Biochemist: Which surface does this antibody Fv cover on its target, a Geobacteraceae protein containing the middle domain of the flagellar motor switch protein FliG?

Target: MNYRAIAKKLLQEQPQTIAVLLARLPAQDASEIVKLLPDFVQADLLQRIVHIERLPEEVLAEIDATLDAILRSR

Starting design: VH: QVQLVQSGAEVKKPGASVKVSCKASGYDFTDYNIHWVRQAPGQGLEWMGYINPELGTTKYNEKFKGKATMTSDTSASTAYMELSSLRSDDTAVYYCARLRGNYPALYYWGQGTTVTVSS VL: DIVMTQSPSTLSASVGDRVTITCKASQSVDSFLAWYQQKPGKAPKLLISDADSLQSGVPSRFSGSGSGTEFTLTISSLQPDDFATYFCQQVKKTPLTFGQGTKLEIK

Predicted starting complex, target first:
């Protein structure tokens, strides 16, 4: 998996969307991607991840589709 | 179209306070942080901090802790910065700004608010 | 705090010249560096993010390079619209510090 390319793609997304996308990745992959982000972005995303509330199923499906598109593109 | 529209120029005396507003439009206000940047006359740019309007949390440049207070009103899609105990060296243009996505660079800028502190 | 030092502070040039502005960080910022253009009375305009990524709508005569502690902004053939002040900003670690600026003046 090309973590640097994925990190670059994720930065194009809204901060809250990135937080949800990272929360749905395997912990190892999320950790490697987060380490490639600027320190202040990491801190902001972690704060958003901690405050994630349950999302409607259609929102989760859209997020999974976005994640699949990002992982497929390099 | 994303826009950040700031409140008008202010003239204040030393010791007073000022509250600058930054009204956001063209996007969901709580989805993005609002950064504040100042520019003293004839000087460079200084990053002051940001507010997360979803959570109400802030990150300050230590230089401005105790001087600046950043808040937001989500129902008005407006971020605020209050400067307290004004001194003449607080005279500057104050900008609000936002990232595009979460890309770490300030893409959208307000027009700036001039605050003049004179005795 | 990471100190950003730009050089030169003022640069005089003619239309058509190749112009290079340098920005040095007191410690590595990886590629987390932005370049801005500012004209008098206006807000800064983002030109380049991530050291070398040209923003949409910015003319291709602008380019950025560098990583770690040394970065350059190059204008390959200077145009009248390019006379402005240019700032770099590191965006790796808070506070997100700017360079002191480079004023590009018409010769």
């Amino acid at each position: 998996m090309n973590y640097r390319a994925i990190a670059k793609k994720l930065l194009q997304e809204q901060p809250q969307t990135i937080a949800v996308l990272l929360a749905r990745l395997p912990a190892q992959d999320a950790s490697e991607i987060v380490k490639l982000l600027p320190d202040f972005v990491q801190a902001d995303l972690l704060q958003r991840i901690v405050h994630i509330e349950r999302l409607p199923e259609e929102v989760l499906a859209e997020i999974d589709a976005t994640l699949d598109a990002i992982l497929r593109s390099r | 179209q994303v826009q950040l529209v700031q409140s008008g120029a202010e003239v204040k005396k030393p010791g007073a306070s000022v509250k600058v507003s930054c009204k956001a439009s063209g996007y969901d206000f709580t989805d993005y942080n609002i950064h504040w940047v100042r520019q003293a006359p004839g000087q460079g740019l200084e990053w002051m901090g940001y507010i997360n309007p979803e959570l109400g949390t802030t990150k300050y440049n230590e230089k401005f802790k105790g001087k600046a207070t950043m808040t937001s009103d989500t129902s008005a899609s407006t971020a605020y910065m209050e400067l307290s105990s004004l001194r003449s060296d607080d005279t500057a243009v104050y900008y609000c700004a936002r990232l595009r996505g979460n890309y770490p660079a300030l893409y959208y800028w307000g027009q700036g608010t001039t605050v003049t502190v004179s005795s | 705090d990471i100190v950003m030092t730009q050089s030169p502070s003022t640069l005089s040039a003619s239309v058509g010249d190749r112009v290079t502005i340098t920005c040095k960080a007191s410690q590595s910022v990886d590629s987390f560096l932005a370049w801005y253009q500012q004209k008098p009375g206006k807000a800064p305009k983002l030109l380049i993010s991530d050291a070398d990524s040209l923003q949409s709508g910015v003319p291709s005569r602008f380019s950025g390079s560098g990583s770690g502690t040394e970065f350059t902004l190059t204008i390959s053939s200077l145009q009248p619209d390019d006379f402005a002040t240019y700032f770099c900003q590191q965006v790796k670690k808070t506070p997100l510090t700017f360079g002191q600026g480079t004023k590009l003046e018409i010769k």

Structural biologist: A mostly helical patch, spanning K8 to I18 and L36 to H51. Target residues have no prefix, while H: and L: mark the binder's heavy and light chains, each numbered sequentially. Every structure and outcome here is a computed prediction rather than a laboratory measurement.

Biochemist: What does the first round, H:E54A, do?

Structural biologist: The ranking hardly moves. In CDR-H2, H:E54 only grazes R48, and alanine makes no lasting contact, so the glutamate seems to contribute little.

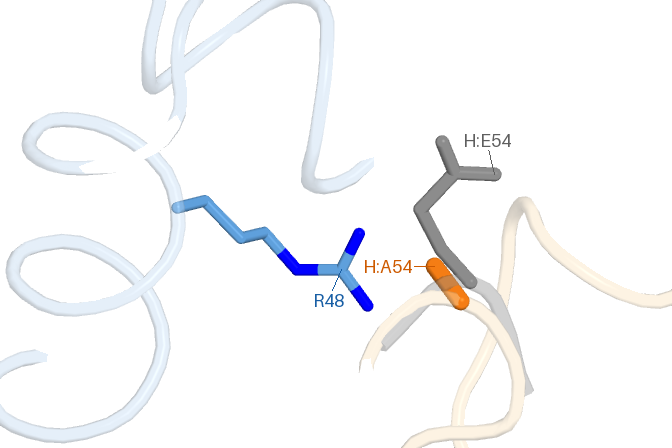
H:E54A beside R48, with the old side chain gray, the new one orange and target residues blue. These views use one predicted model apiece and draw its polar contacts as dashes; a bond that most other predictions lack is treated as absent in the text.

Biochemist: And H:T57R, in the same loop?

Structural biologist: It ranks worse. Threonine rests against Q47 and hydrogen-bonds to it. With arginine, the complex cannot be modelled reliably, so a poor fit for the long side chain is only a guess.

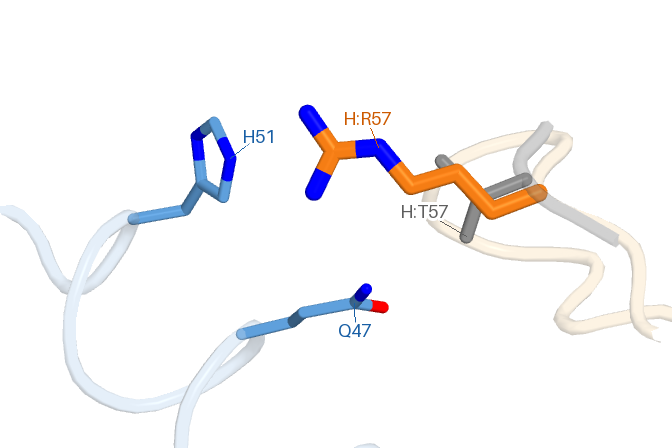
H:T57R with Q47 and H51.

Biochemist: What about H:Y50K?

Structural biologist: Predicted affinity decreases. This CDR-H2 tyrosine lightly touches F40 and D44. A ring may suit F40 better than a charge does, but the lysine variant gives no dependable structure to check.

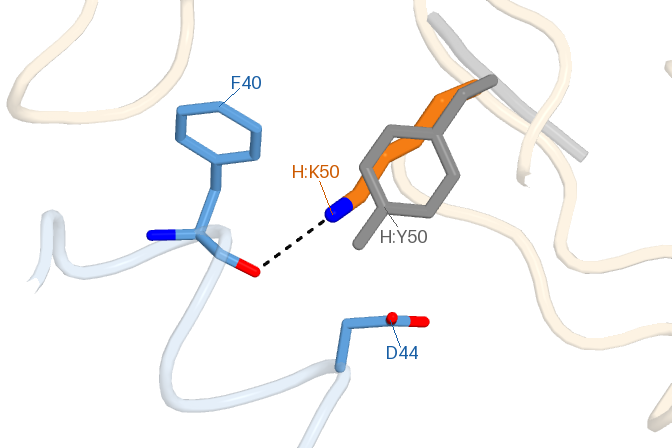
H:Y50K with F40 and D44.

Biochemist: How does H:L55F fare?

Structural biologist: It ranks better and becomes the working design. Leucine in CDR-H2 lies against Q47 and H51, and phenylalanine reaches R48 as well. The broader ring probably covers this helix face more fully, although H:N33 loses its hydrogen bond to R48.

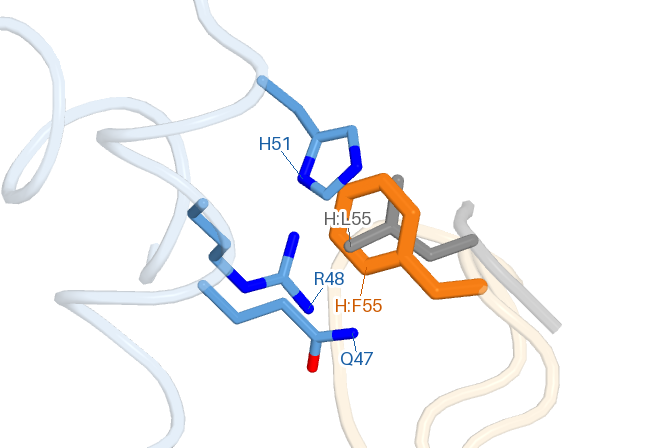
H:L55F with Q47, R48 and H51.

Biochemist: What comes of H:N33P + H:F55Y?

Structural biologist: The pair ranks level with the working design, which stays. Tyrosine keeps phenylalanine's partners, while proline in CDR-H1 gives up the hydrogen bond to D44 and only skims D44 and R48. That bond may be dispensable, unless the substitutions offset each other.

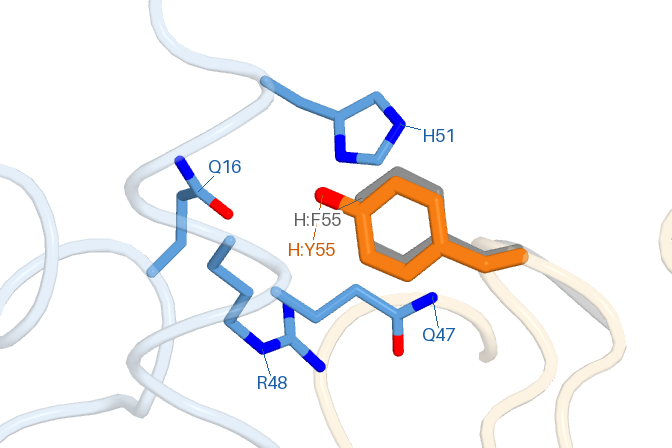
H:F55Y with Q16, Q47, R48 and H51.

Biochemist: And H:N33Y by itself?

Structural biologist: Predicted affinity decreases sharply. Tyrosine still hydrogen-bonds to D44 and also presses against it, so the local contacts don't explain the drop. Elsewhere, H:Y103 leaves Q12 and L:F32 shifts from L37 to L11, suggesting that the bulky ring disturbs how the Fv sits.

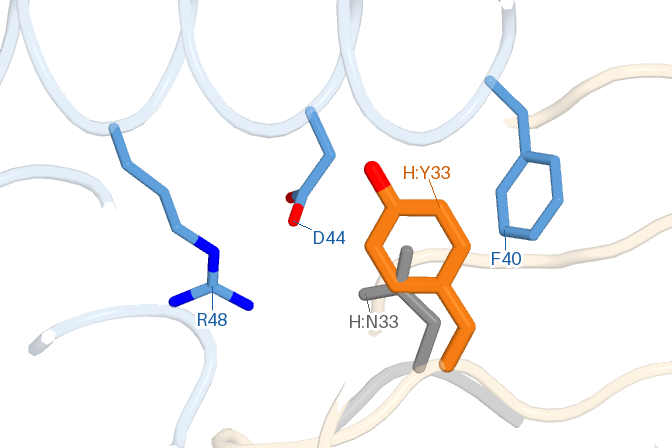
H:N33Y with F40, D44 and R48.

Biochemist: What happens with H:G101F, in CDR-H3?

Structural biologist: Predicted affinity holds steady, and glycine stays. It brushes L11, Q12, E13 and P15, whereas phenylalanine lies along Q12, E13 and Q14. Those polar neighbours may offer a hydrophobic ring little reward.

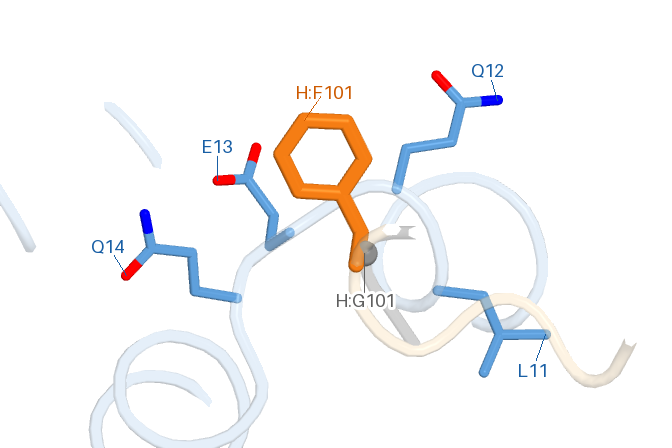
H:G101F with L11, Q12, E13 and Q14.

Biochemist: How about H:N33R + H:R100L?

Structural biologist: That round ranks worse. H:R33 replaces the hydrogen bond to D44 with a salt bridge, sits against F40 and D44, and bonds to F40's backbone. H:E54 also pairs with R48, and L:F32 reaches L11. Position 100, in CDR-H3, has no stable contact either way.

However, H:H35 loses F40, H:Y103 loses Q12, and H:N102 loses its backbone bond to L11. Accommodating arginine may cost more than it returns, though neither substitution is tested alone.

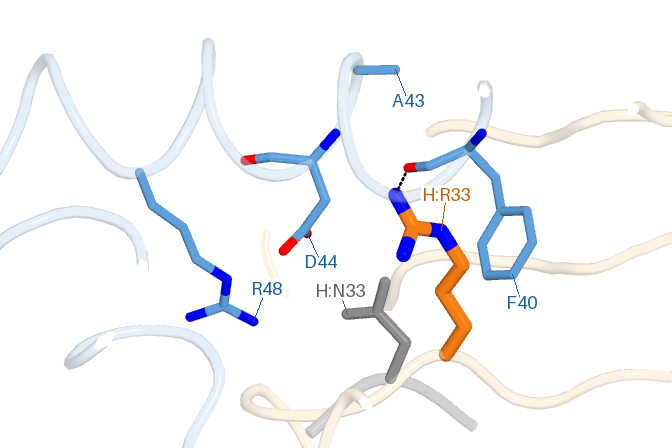
H:N33R with F40, A43, D44 and R48.

Biochemist: What does H:P104L do?

Structural biologist: It ranks about the same and isn't kept. This CDR-H3 proline meets P38 and F40, while leucine turns to L11. Nearby contacts reshuffle: H:G101 gains a backbone bond to Q14, for example, as H:N102 loses its own to L11. The gains and losses plausibly cancel.

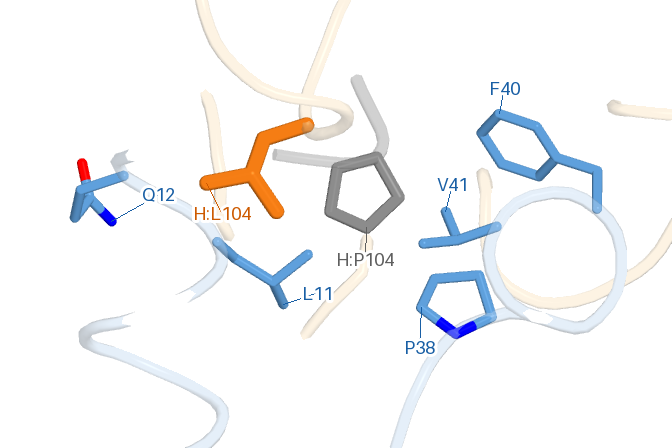
H:P104L with L11, Q12, P38, F40 and V41.

Biochemist: And H:E54Y?

Structural biologist: Predicted affinity decreases. Tyrosine, like glutamate, only grazes R48, and H:P104 gains contact with L11, so the contacts offer no explanation. Losing the charge is unlikely to be the whole cause, since alanine is tolerated.

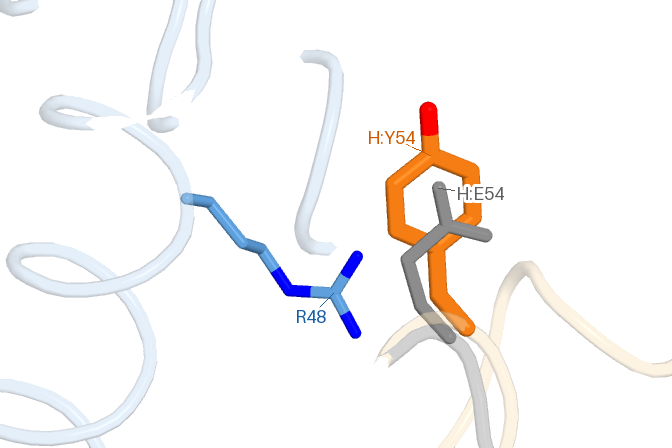
H:E54Y with R48.

Biochemist: Where does H:N33Y + L:F32Q land?

Structural biologist: It ranks far worse. In the working design, H:N33 bonds to D44 and L:F32, in CDR-L1, rests on L37 and P38. The variant has no trustworthy modelled arrangement. H:N33Y already causes a large drop alone, so glutamine's share is unknown.

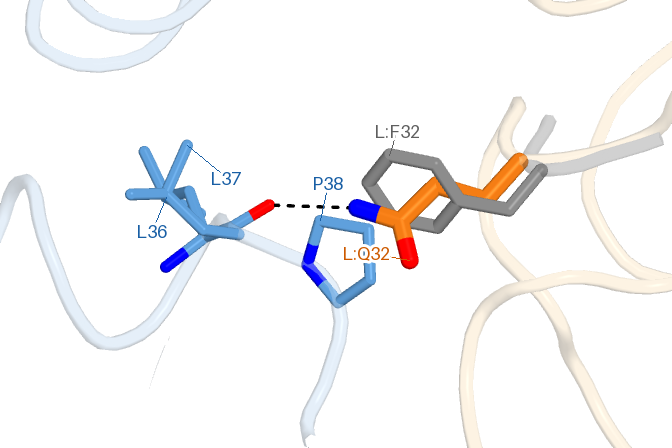
L:F32Q with L36, L37 and P38.

Biochemist: What about L:F32D alone?

Structural biologist: There is a large decrease in predicted affinity. Aspartate keeps P38 but loses L37, and L:K93 comes away from D39, although H:N52 gains a hydrogen bond to Q47. A short, charged side chain is probably a poor cover for this nonpolar patch.

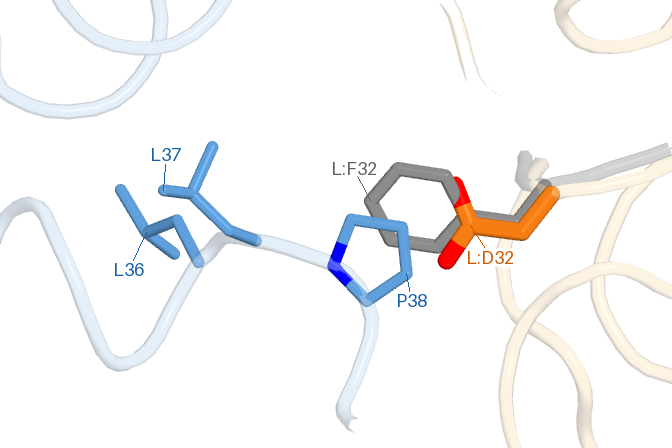
L:F32D with L36, L37 and P38.

Biochemist: And L:F32W?

Structural biologist: Predicted affinity increases, and tryptophan joins H:F55 in the working design. It keeps P38, exchanges L37 for L11 and hydrogen-bonds to the backbone of L36. Indole offers both a wide nonpolar face and an NH donor, which likely suits this spot. Elsewhere, H:N33 regains its bond to R48 and H:N102 stops leaning on L11.

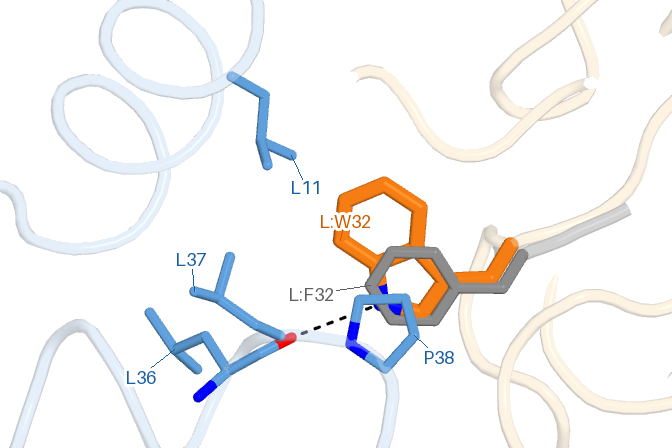
L:F32W with L11, L36, L37 and P38.

Biochemist: What follows from H:N33L + H:N102S?

Structural biologist: The pair ranks better, and both are carried forward. Leucine trades hydrogen bonds to D44 and R48 for close contact with F40 and D44. In CDR-H3, serine preserves the backbone pairing with L11 and E13, adds a bond to E13's backbone, and nestles against L11 instead of P15 and I18.

Among other shifts, H:T30's backbone bonds to R48, and F40 gains H:L99 while losing L:T94. Better enclosure of F40 or a neater loop fit could explain the gain, but the substitutions can't be credited separately.

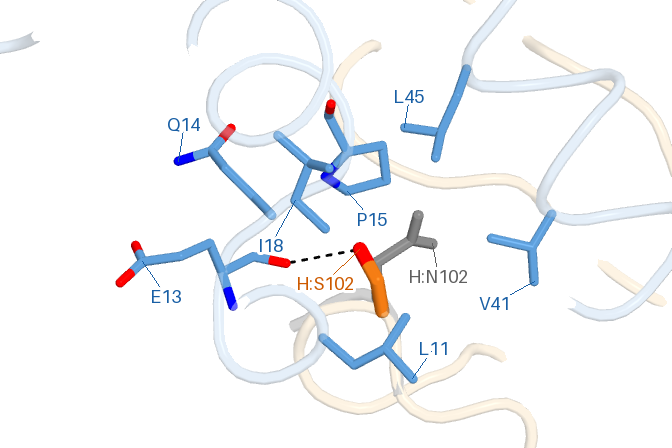
H:N102S with L11, E13, Q14, P15, I18, V41 and L45.

Biochemist: How does L:L96I compare?

Structural biologist: The ranking is essentially unchanged, so leucine stays. Either isomer in CDR-L3 touches F40, apparently about equally well, though L:K93 loses contact with D39.

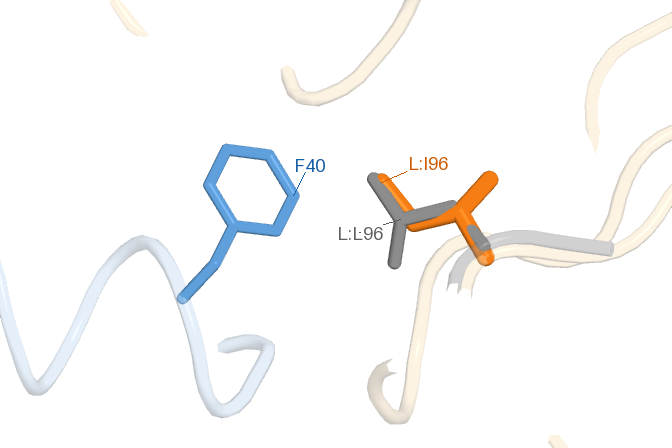
L:L96I with F40.

Biochemist: Which design is best overall?

Structural biologist: The one carrying H:N33L + H:L55F + H:N102S + L:F32W. It ranks far better than the start, and its interface is predicted with confidence.

Its sequence: VH: QVQLVQSGAEVKKPGASVKVSCKASGYDFTDYLIHWVRQAPGQGLEWMGYINPEFGTTKYNEKFKGKATMTSDTSASTAYMELSSLRSDDTAVYYCARLRGSYPALYYWGQGTTVTVSS VL: DIVMTQSPSTLSASVGDRVTITCKASQSVDSWLAWYQQKPGKAPKLLISDADSLQSGVPSRFSGSGSGTEFTLTISSLQPDDFATYFCQQVKKTPLTFGQGTKLEIK

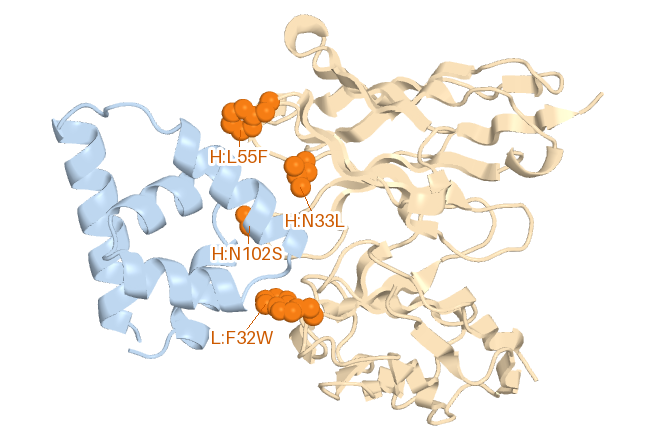
The whole final complex, with the target pale blue, the binder pale orange and side chains that differ from the start as orange spheres.

Biochemist: So what does this target want from a binder?

Structural biologist: The predictions favor aromatic cover, with phenylalanine at H:55 over Q47, R48 and H51, and tryptophan at L:32 against L11 and P38. They also favor leucine at H:33 together with a small, polar serine at H:102. In that design, H:L33, H:H35, H:Y50, H:L99, H:P104 and L:L96 surround F40. Polar anchors complete the interface: the CDR-H3 backbone pairs with L11 and E13, H:T57 with Q47, L:D50 with K8, and CDR-L3 with D39.

They disfavor tyrosine at H:33 and aspartate at L:32 most strongly, and also lysine at H:50, tyrosine at H:54, arginine at H:57 and possibly arginine at H:33. Extra bulk at H:101 or H:104 brings no predicted benefit, so any new contact needs weighing against the chemistry of its partner and the contacts it displaces.